User: What surface of the bacterial methylated-DNA--protein-cysteine methyltransferase does this 63-residue minibinder cover?

Target: MVVTTTFASPLGEILLAADGRGLTGLWFEGQEHFGSTLLREDSEHVEGADAVSGAGGMSSASPAHGTASSVLERSWAWLNAYFAGQEPRYTPPLHMIGTAFQREVWFELLSIPRGEVATYGEIAARVAARHRVPGNEDPVMSPRAVGAAVARNPISIIVPCHRVVAADGALNGYAGGLDRKEWLLRLEGAYED

Starting binder: MITVERMIEEVQKKFGKGIASREKILELYEQFFNQFLDEKEDSPEKLTLVGFLMFAKFFKRNA

The predicted pose of the binder on its target:
């Protein structure tokens, strides 16, 4: 069971999706790959106010539905704090749905601190390092392959794909558009004129 | 492949049994598995070396 809700942000409407394991999606309306994880399961939409009232909202729904609603409530609270300029101290439970390579890349994005950036090459090197086998040649991981995985991140902002930039500092791309990428980086203090 | 029992031993060697109790390791491993692994590809009872290295980093950040 996937439960969805919306969040009004300074960058437009955000769709949130969660299942019994965690948050499965956070998408800006109109972004590339919008709703990518929704095509795999049935879903139920819940209005934003009902999602945030989840403290008393553990209804007769299944345990998976109740857990999903709790995750949405936490994600909503996280976004409120984030857009207020704060660094949220907690991350709601995530459920990273993708290929094994994509999940490795997305896992590394979570290590990029607020206010900092990493290059596609740096992320590639971190993923490759986990695959070293003593006595074998070091693995090579393409920054282009990393870029493709970064672009397919289903959980914008919380999994901070906007913090990945080119070696020369160029923003290159963002599923939500370069204007949103720049705005997020400026909010975080990671981008200057 | 690394068994969960071996994973517990290795994490305890790295962080000490006070910080890395068996119960805490298993709690965080369940969270890690749910977030970044997939039952269709991964067994909860065994990890690849890549999975173990990811979990060790996850444990450090969340313990």
């Amino acid at each position: 069971m996937v439960v969805t809700t919306t969040f009004a942000s300074p960058l437009g409407e955000i769709l949130l999706a969660a299942d019994g394991r965690g948050l499965t999606g956070l998408w800006f309306e109109g972004q590339e790959h919008f709703g990518s994880t929704l095509l795999r399961e049935d879903s139920e939409h819940v209005e934003g106010a009902d999602a945030v009232s989840g403290a008393g909202g553990m209804s007769s729904a299944s345990p998976a539905h109740g857990t999903a609603s709790s995750v949405l409530e936490r994600s909503w609270a996280w976004l409120n704090a984030y857009f207020a300029g704060q660094e949220p101290r907690y991350t709601p439970p995530l459920h990273m749905i993708g290929t094994a390579f994509q999940r490795e890349v997305w896992f590394e994005l979570l290590s990029i601190p607020r206010g900092e950036v990493a290059t596609y090459g740096e992320i590639a090197a971190r993923v490759a390092a986990r695959h070293r086998v003593p006595g074998n040649e070091d693995p090579v991981m393409s920054p282009r392959a990393v870029g493709a995985a970064v672009a397919r991140n289903p959980i914008s902002i919380i999994v901070p794909c906007h913090r990945v930039v080119a070696a020369d500092g160029a923003l290159n791309g963002y599923a939500g558009g370069l204007d949103r990428k720049e705005w997020l980086l400026r909010l975080e203090g990671a981008y200057e004129d | 492949m690394i068994t969960v029992e071996r994973m517990i031993e290795e994490v305890q060697k790295k962080f000490g049994k006070g910080i890395a109790s068996r119960e805490k390791i298993l709690e965080l491993y369940e969270q890690f598995f749910n977030q970044f692994l997939d039952e269709k590809e991964d067994s909860p009872e065994k990890l690849t070396l890549v999975g173990f290295l990811m979990f060790a980093k996850f444990f450090k950040r969340n313990a």

Reply: It covers a mostly helical surface with a hydrophobic patch formed by the target's Met96, Phe107 and Leu110. Charged target residues lie around it, including Arg21, Arg103, Glu108 and Arg130. The binder meets this surface with its second and third helices and the loop between them. All structures and effects on binding described here are computed predictions, not measurements.

User: What does V50L do to the starting binder?

Reply: V50L is predicted to destabilize the complex greatly. The binder's Val50, in helix 3, rests against the target's Arg130 and His131. With leucine there, the binder has no reliable placement, which suggests that the site suits a compact side chain better than a longer one.

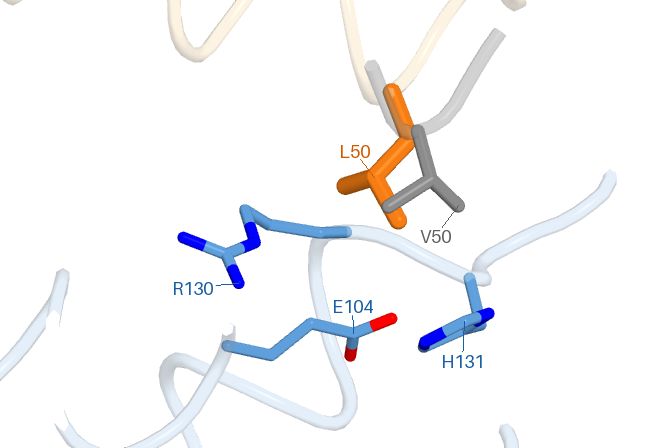
V50L beside target Glu104, Arg130 and His131, with the old side chain in gray, the new one in orange and target residues in blue. In every panel, a dashed line is a polar contact in that particular model; the discussion ignores those that don't recur across predictions.

User: How about F36L+L37V+D38Y?

Reply: The modelled interaction gets much weaker. In helix 2, the binder's Phe36 nestles against target Met96, Phe107 and Leu110 and makes a backbone hydrogen bond to Arg103. In the binder's loop, Leu37 makes a backbone hydrogen bond to target Arg21, while Asp38 only grazes target Arg103. The variant finds no dependable binding position. Losing the aromatic ring may matter, but the three effects cannot be separated.

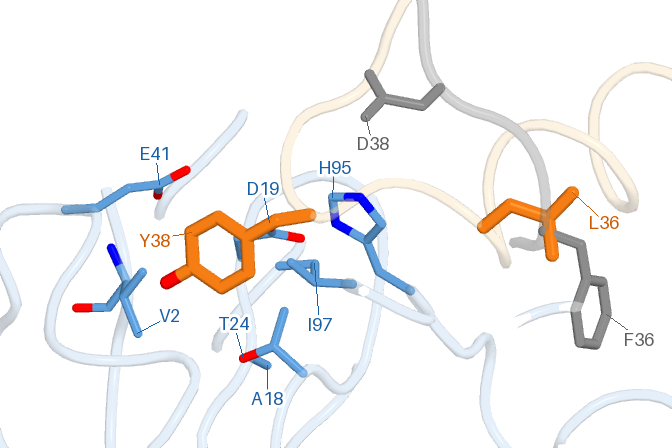
F36L and D38Y overlaid on the earlier pose, with target residues including Asp19, His95 and Ile97.

User: And F36M alone?

Reply: F36M is predicted to destabilize the complex severely, leaving its arrangement uncertain. Methionine is hydrophobic, but its flexible chain probably cannot cover the target's patch as the broad, rigid ring does.

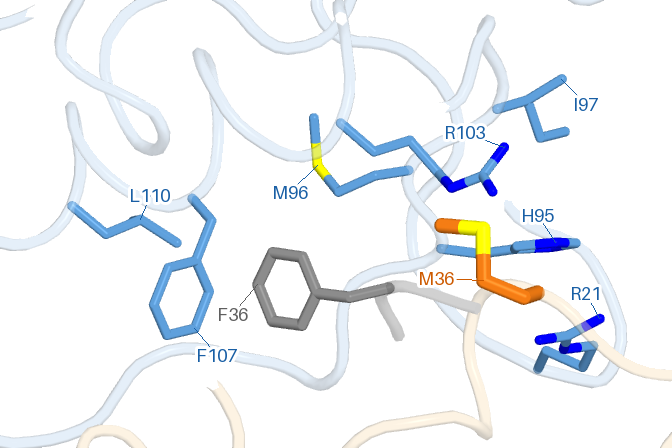
F36M overlaid on the earlier pose, near target Met96, Arg103, Phe107 and Leu110.

User: What happens with E41W?

Reply: The modelled interaction becomes far weaker. Glu41, in the binder's loop, forms a salt bridge with target Arg103. Tryptophan removes the charge and adds bulk, either of which could explain why no clear binding mode emerges.

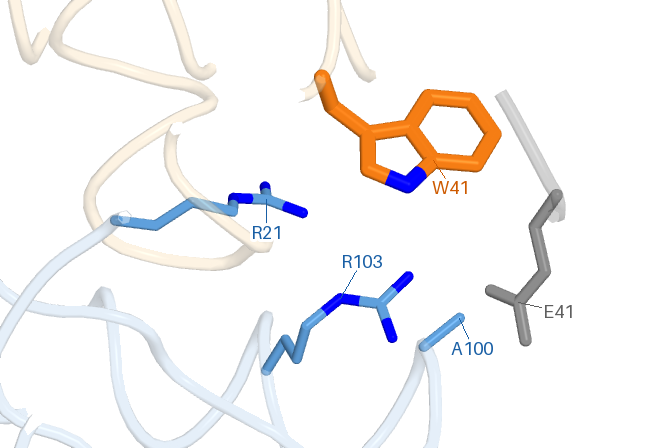
E41W superimposed on the earlier pose, with target Arg21, Ala100 and Arg103.

User: How does L37F+E39A+K57H fare?

Reply: A large destabilization is predicted. In the starting binder, two loop residues engage target Arg21: Leu37 through a backbone hydrogen bond and Glu39 through a salt bridge. Lys57, in helix 3, lies against target Phe107 and pairs with Glu108. Alanine and a mostly neutral histidine are poor replacements for charged partners, but the variant cannot be placed reliably, and no single substitution can be blamed.

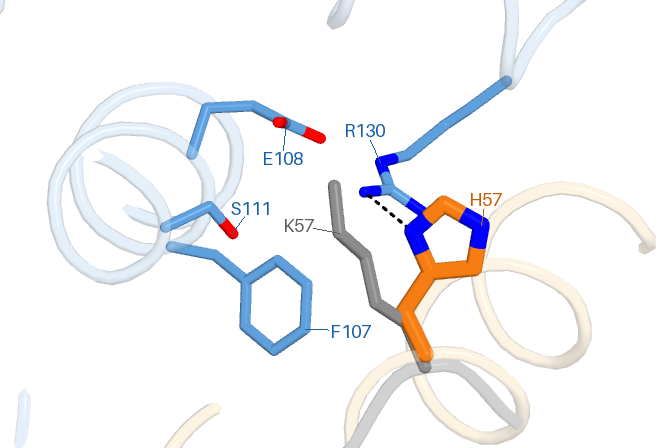
K57H with target Phe107, Glu108, Ser111 and Arg130.

User: What about M54Q?

Reply: M54Q makes the modelled interaction much weaker. Met54 extends from the binder's helix 3 to touch target Glu104, Phe107 and Arg130. Glutamine is similar in length, but its polar amide is probably less suited to the ring and the carbon stretches of those charged side chains. Its own contacts are uncertain, and the starting binder remains the running best.

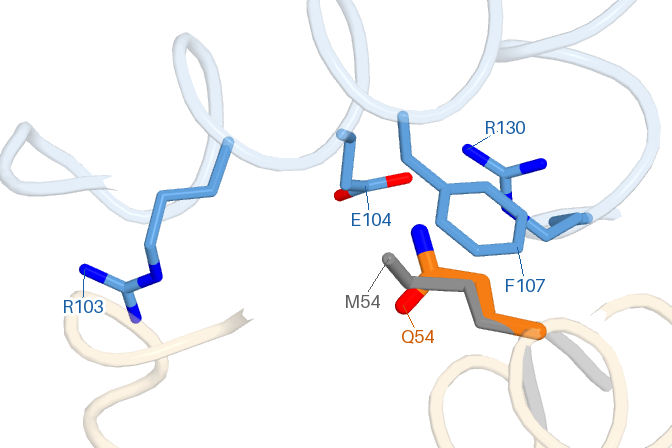
M54Q overlaid on the earlier pose, among target Arg103, Glu104, Phe107 and Arg130.

User: What does Q35A do?

Reply: Q35A is predicted to stabilize the complex greatly, and this variant becomes the running best. Gln35, in the binder's helix 2, touches target Leu94 and shares a backbone-to-backbone hydrogen bond with Met96. Alanine keeps both contacts. Elsewhere, binder Lys57 now sits near the like charge of target Arg130, which is hardly an advantage, so these contacts do not explain the gain. Alanine's small size and preference for helices may help this segment settle against the target's loop.

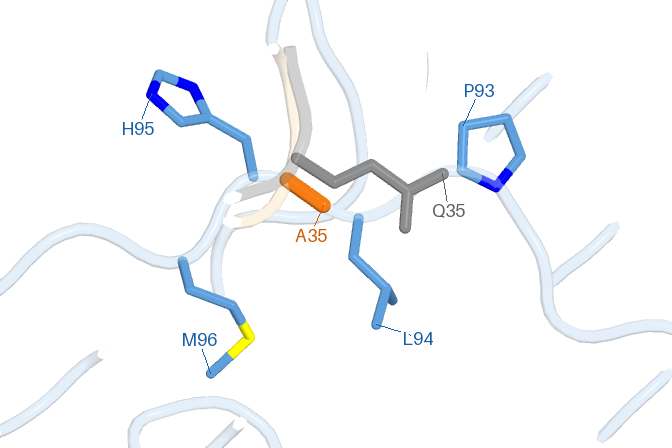
Q35A beside target Pro93, Leu94, His95 and Met96.

User: With Q35A carried forward, what does F36R do?

Reply: The modelled interaction gets far weaker, with no trustworthy placement of the binder. Arginine would bring a positive charge to the hydrophobic patch that Phe36 covers, close to target Arg103, and that is probably costly.

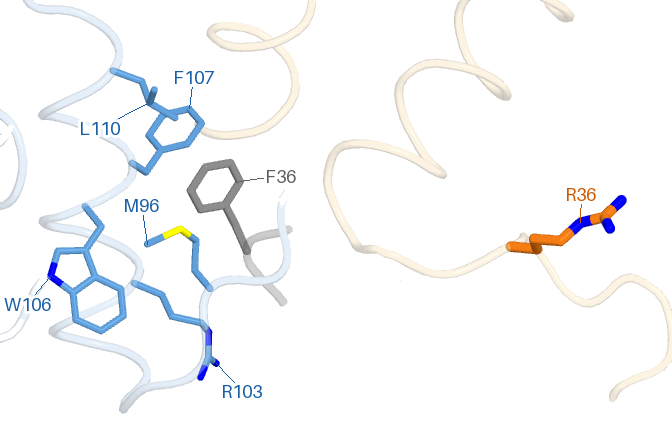
F36R superimposed on the earlier pose, with target Met96, Arg103, Trp106, Phe107 and Leu110.

User: And D42G?

Reply: D42G is predicted to destabilize the complex sharply, and the bound arrangement becomes unclear. The binder's loop residue Asp42 forms a salt bridge with target Arg103 in the starting design but only brushes it in the running best, so direct contact explains little. Glycine may make the loop too flexible.

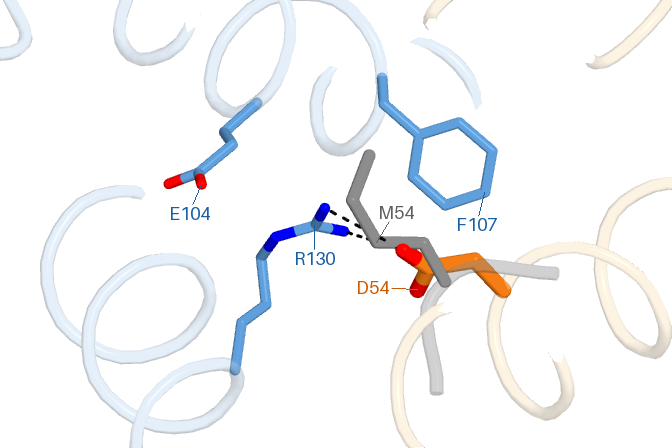
M54D with target Glu104, Phe107 and Arg130.

User: Where does M54D fit in?

Reply: M54D comes just before D42G, on the same running best, and its modelled interaction is also much weaker, with no reliable pose. Aspartate is shorter than methionine, so it would probably lose the contact with target Phe107 while bringing a negative charge near Glu104. Together with M54Q, this suggests that the position needs a nonpolar side chain.

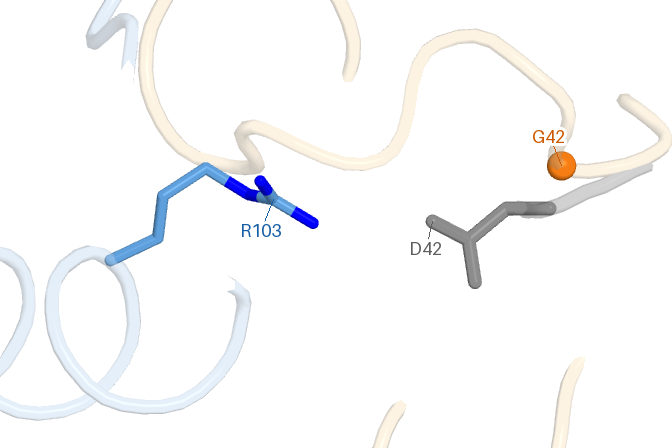
D42G overlaid on the earlier pose, with target Arg103.

User: What comes of N34M+F36W+L53V?

Reply: The combination is predicted to destabilize the complex heavily. Asn34, in the binder's helix 2, leans on target Arg21 and makes a backbone hydrogen bond to it. Binder Phe36 covers the hydrophobic patch, and Leu53, in helix 3, touches target Arg130. Tryptophan may be too large or valine too short, but with three substitutions and no dependable structure, the cause stays open.

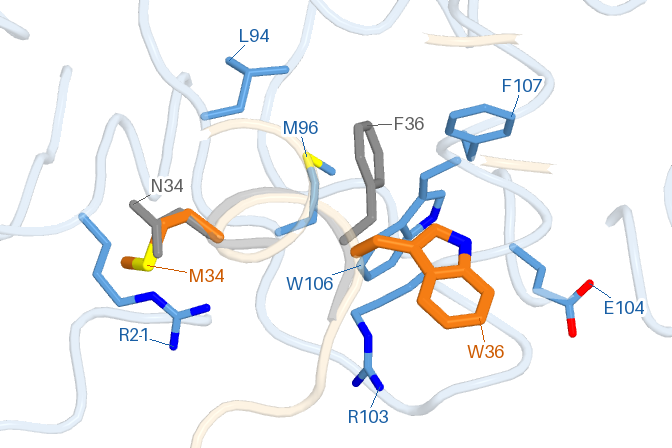
F36W and N34M overlaid on the earlier pose, with target residues including Arg21, Met96 and Phe107.

User: How does K57Y compare with the running best?

Reply: Its modelled interaction is far weaker, and its position on the target is unresolved. Lysine offers a carbon chain to target Phe107 and a positive tip to Glu108. Tyrosine could in principle meet the ring, but it cannot form the salt bridge, which may account for the loss.

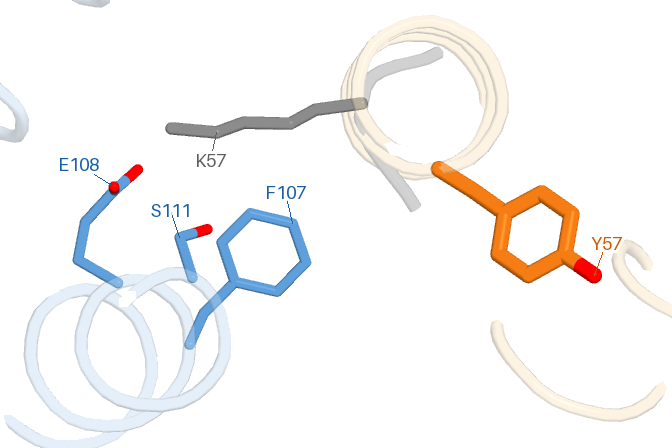
K57Y superimposed on the earlier pose, near target Phe107, Glu108 and Ser111.

User: And a smaller residue there, K57S?

Reply: K57S is also predicted to destabilize the complex greatly. Serine still touches target Phe107, but both the salt bridge to Glu108 and the like-charge encounter with Arg130 disappear. The salt bridge seems to be worth more than relief from that repulsion.

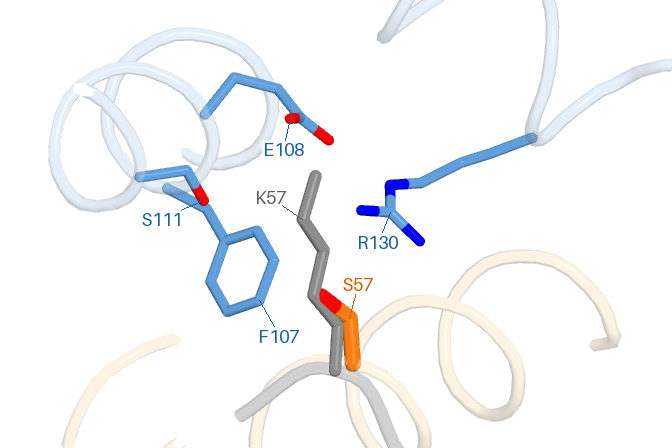
K57S beside target Phe107, Glu108, Ser111 and Arg130.

User: What about N34Y+D42W+R61A?

Reply: The modelled interaction weakens greatly. In the running best, Asn34 contacts target Arg21 and Asp42 skims target Arg103, while Arg61, in helix 3, lies against target Leu110 and hydrogen-bonds to Ser111. The variant has no convincing placement. The two bulky rings or the lost reach of arginine could be responsible.

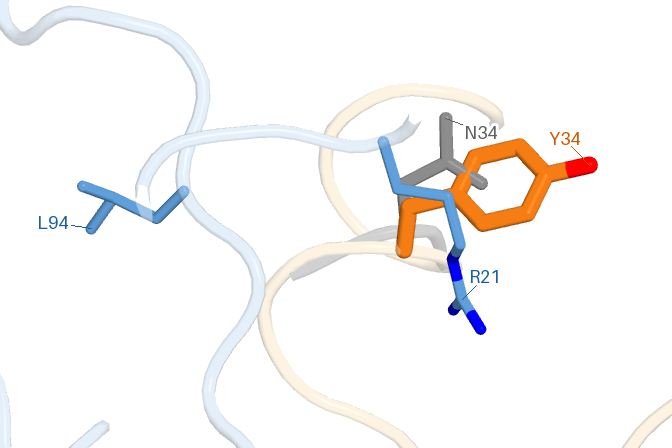
N34Y overlaid on the earlier pose, with target Arg21 and Leu94.

User: What does F36I give?

Reply: It gives a much weaker modelled interaction, again without a settled pose. Isoleucine branches close to the backbone and lacks a flat face to lay against the target's patch. As with methionine, being hydrophobic does not appear to be enough to replace Phe36.

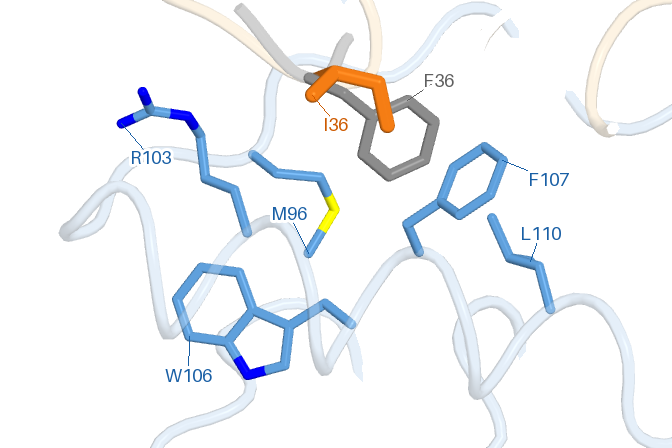
F36I superimposed on the earlier pose, among target Met96, Arg103, Trp106, Phe107 and Leu110.

User: How does E39P+A56V+F58Y fare?

Reply: The modelled interaction gets stronger, and this variant becomes the running best. The binder's Glu39, though paired with target Arg21 at the start, has no steady contact once Q35A is present, whereas Pro39 rests against Arg21. In helix 3, neither Ala56 nor Val56 holds a lasting contact with the target, and Tyr58 lies against target Phe107 as Phe58 does. Proline may stiffen the loop, and tyrosine preserves the aromatic contact, but none of the three can be credited alone.

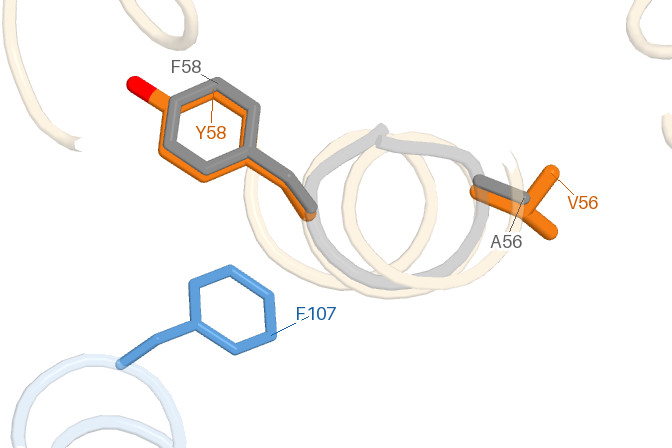
F58Y and A56V with target Phe107.

User: On that background, what does A35L+M54V+K57N do?

Reply: It is predicted to destabilize the complex severely, so it is not carried forward. Binder Ala35 adjoins target Leu94 and Met96, Met54 reaches target Glu104, Phe107 and Arg130, and Lys57 spans target Phe107 and Glu108. The variant's own contacts cannot be assigned reliably. Leucine adds bulk, valine shortens the reach and asparagine removes the charge, and any of these might contribute.

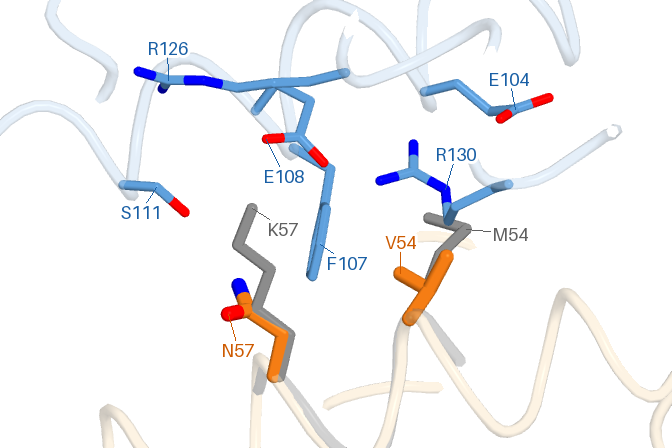
K57N and M54V overlaid on the earlier pose, with target residues including Glu104, Phe107, Glu108 and Arg130.

User: Which design ranks highest overall?

Reply: The one carrying Q35A+E39P+A56V+F58Y. Its modelled interaction is far stronger than the starting binder's, and its interface is predicted with confidence.

Final binder: MITVERMIEEVQKKFGKGIASREKILELYEQFFNAFLDPKEDSPEKLTLVGFLMFVKYFKRNA

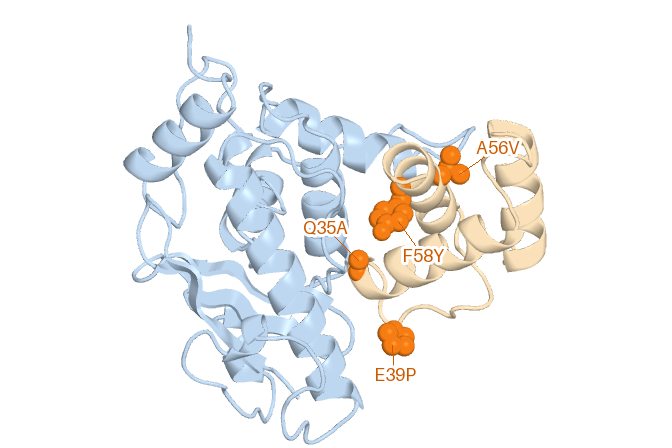
The whole final complex, with the target in pale blue, the binder in pale orange and the side chains that differ from the start as orange spheres.

User: So what does this target want from a binder?

Reply: The predictions favor a nonpolar cluster around target Phe107, supplied by the binder's Phe32, Phe36, Met54, the carbon chain of Lys57 and an aromatic ring at position 58. Phenylalanine is preferred at 36 over every alternative tried, as is the long, nonpolar methionine at 54.

Around that cluster, they favor matched charges, with binder Glu41 facing target Arg103 and binder Lys57 facing target Glu108. Compact side chains suit binder position 35, where alanine accompanies the backbone hydrogen bond to target Met96, and position 50, where valine meets target Arg130 and His131. Proline at 39 fits against target Arg21, though its support comes only from a combined variant.

They argue against polar or charged residues at binder positions 36 and 54, aliphatic stand-ins for Phe36, extra length at 50, glycine at 42, and giving up the charge at 41 or 57.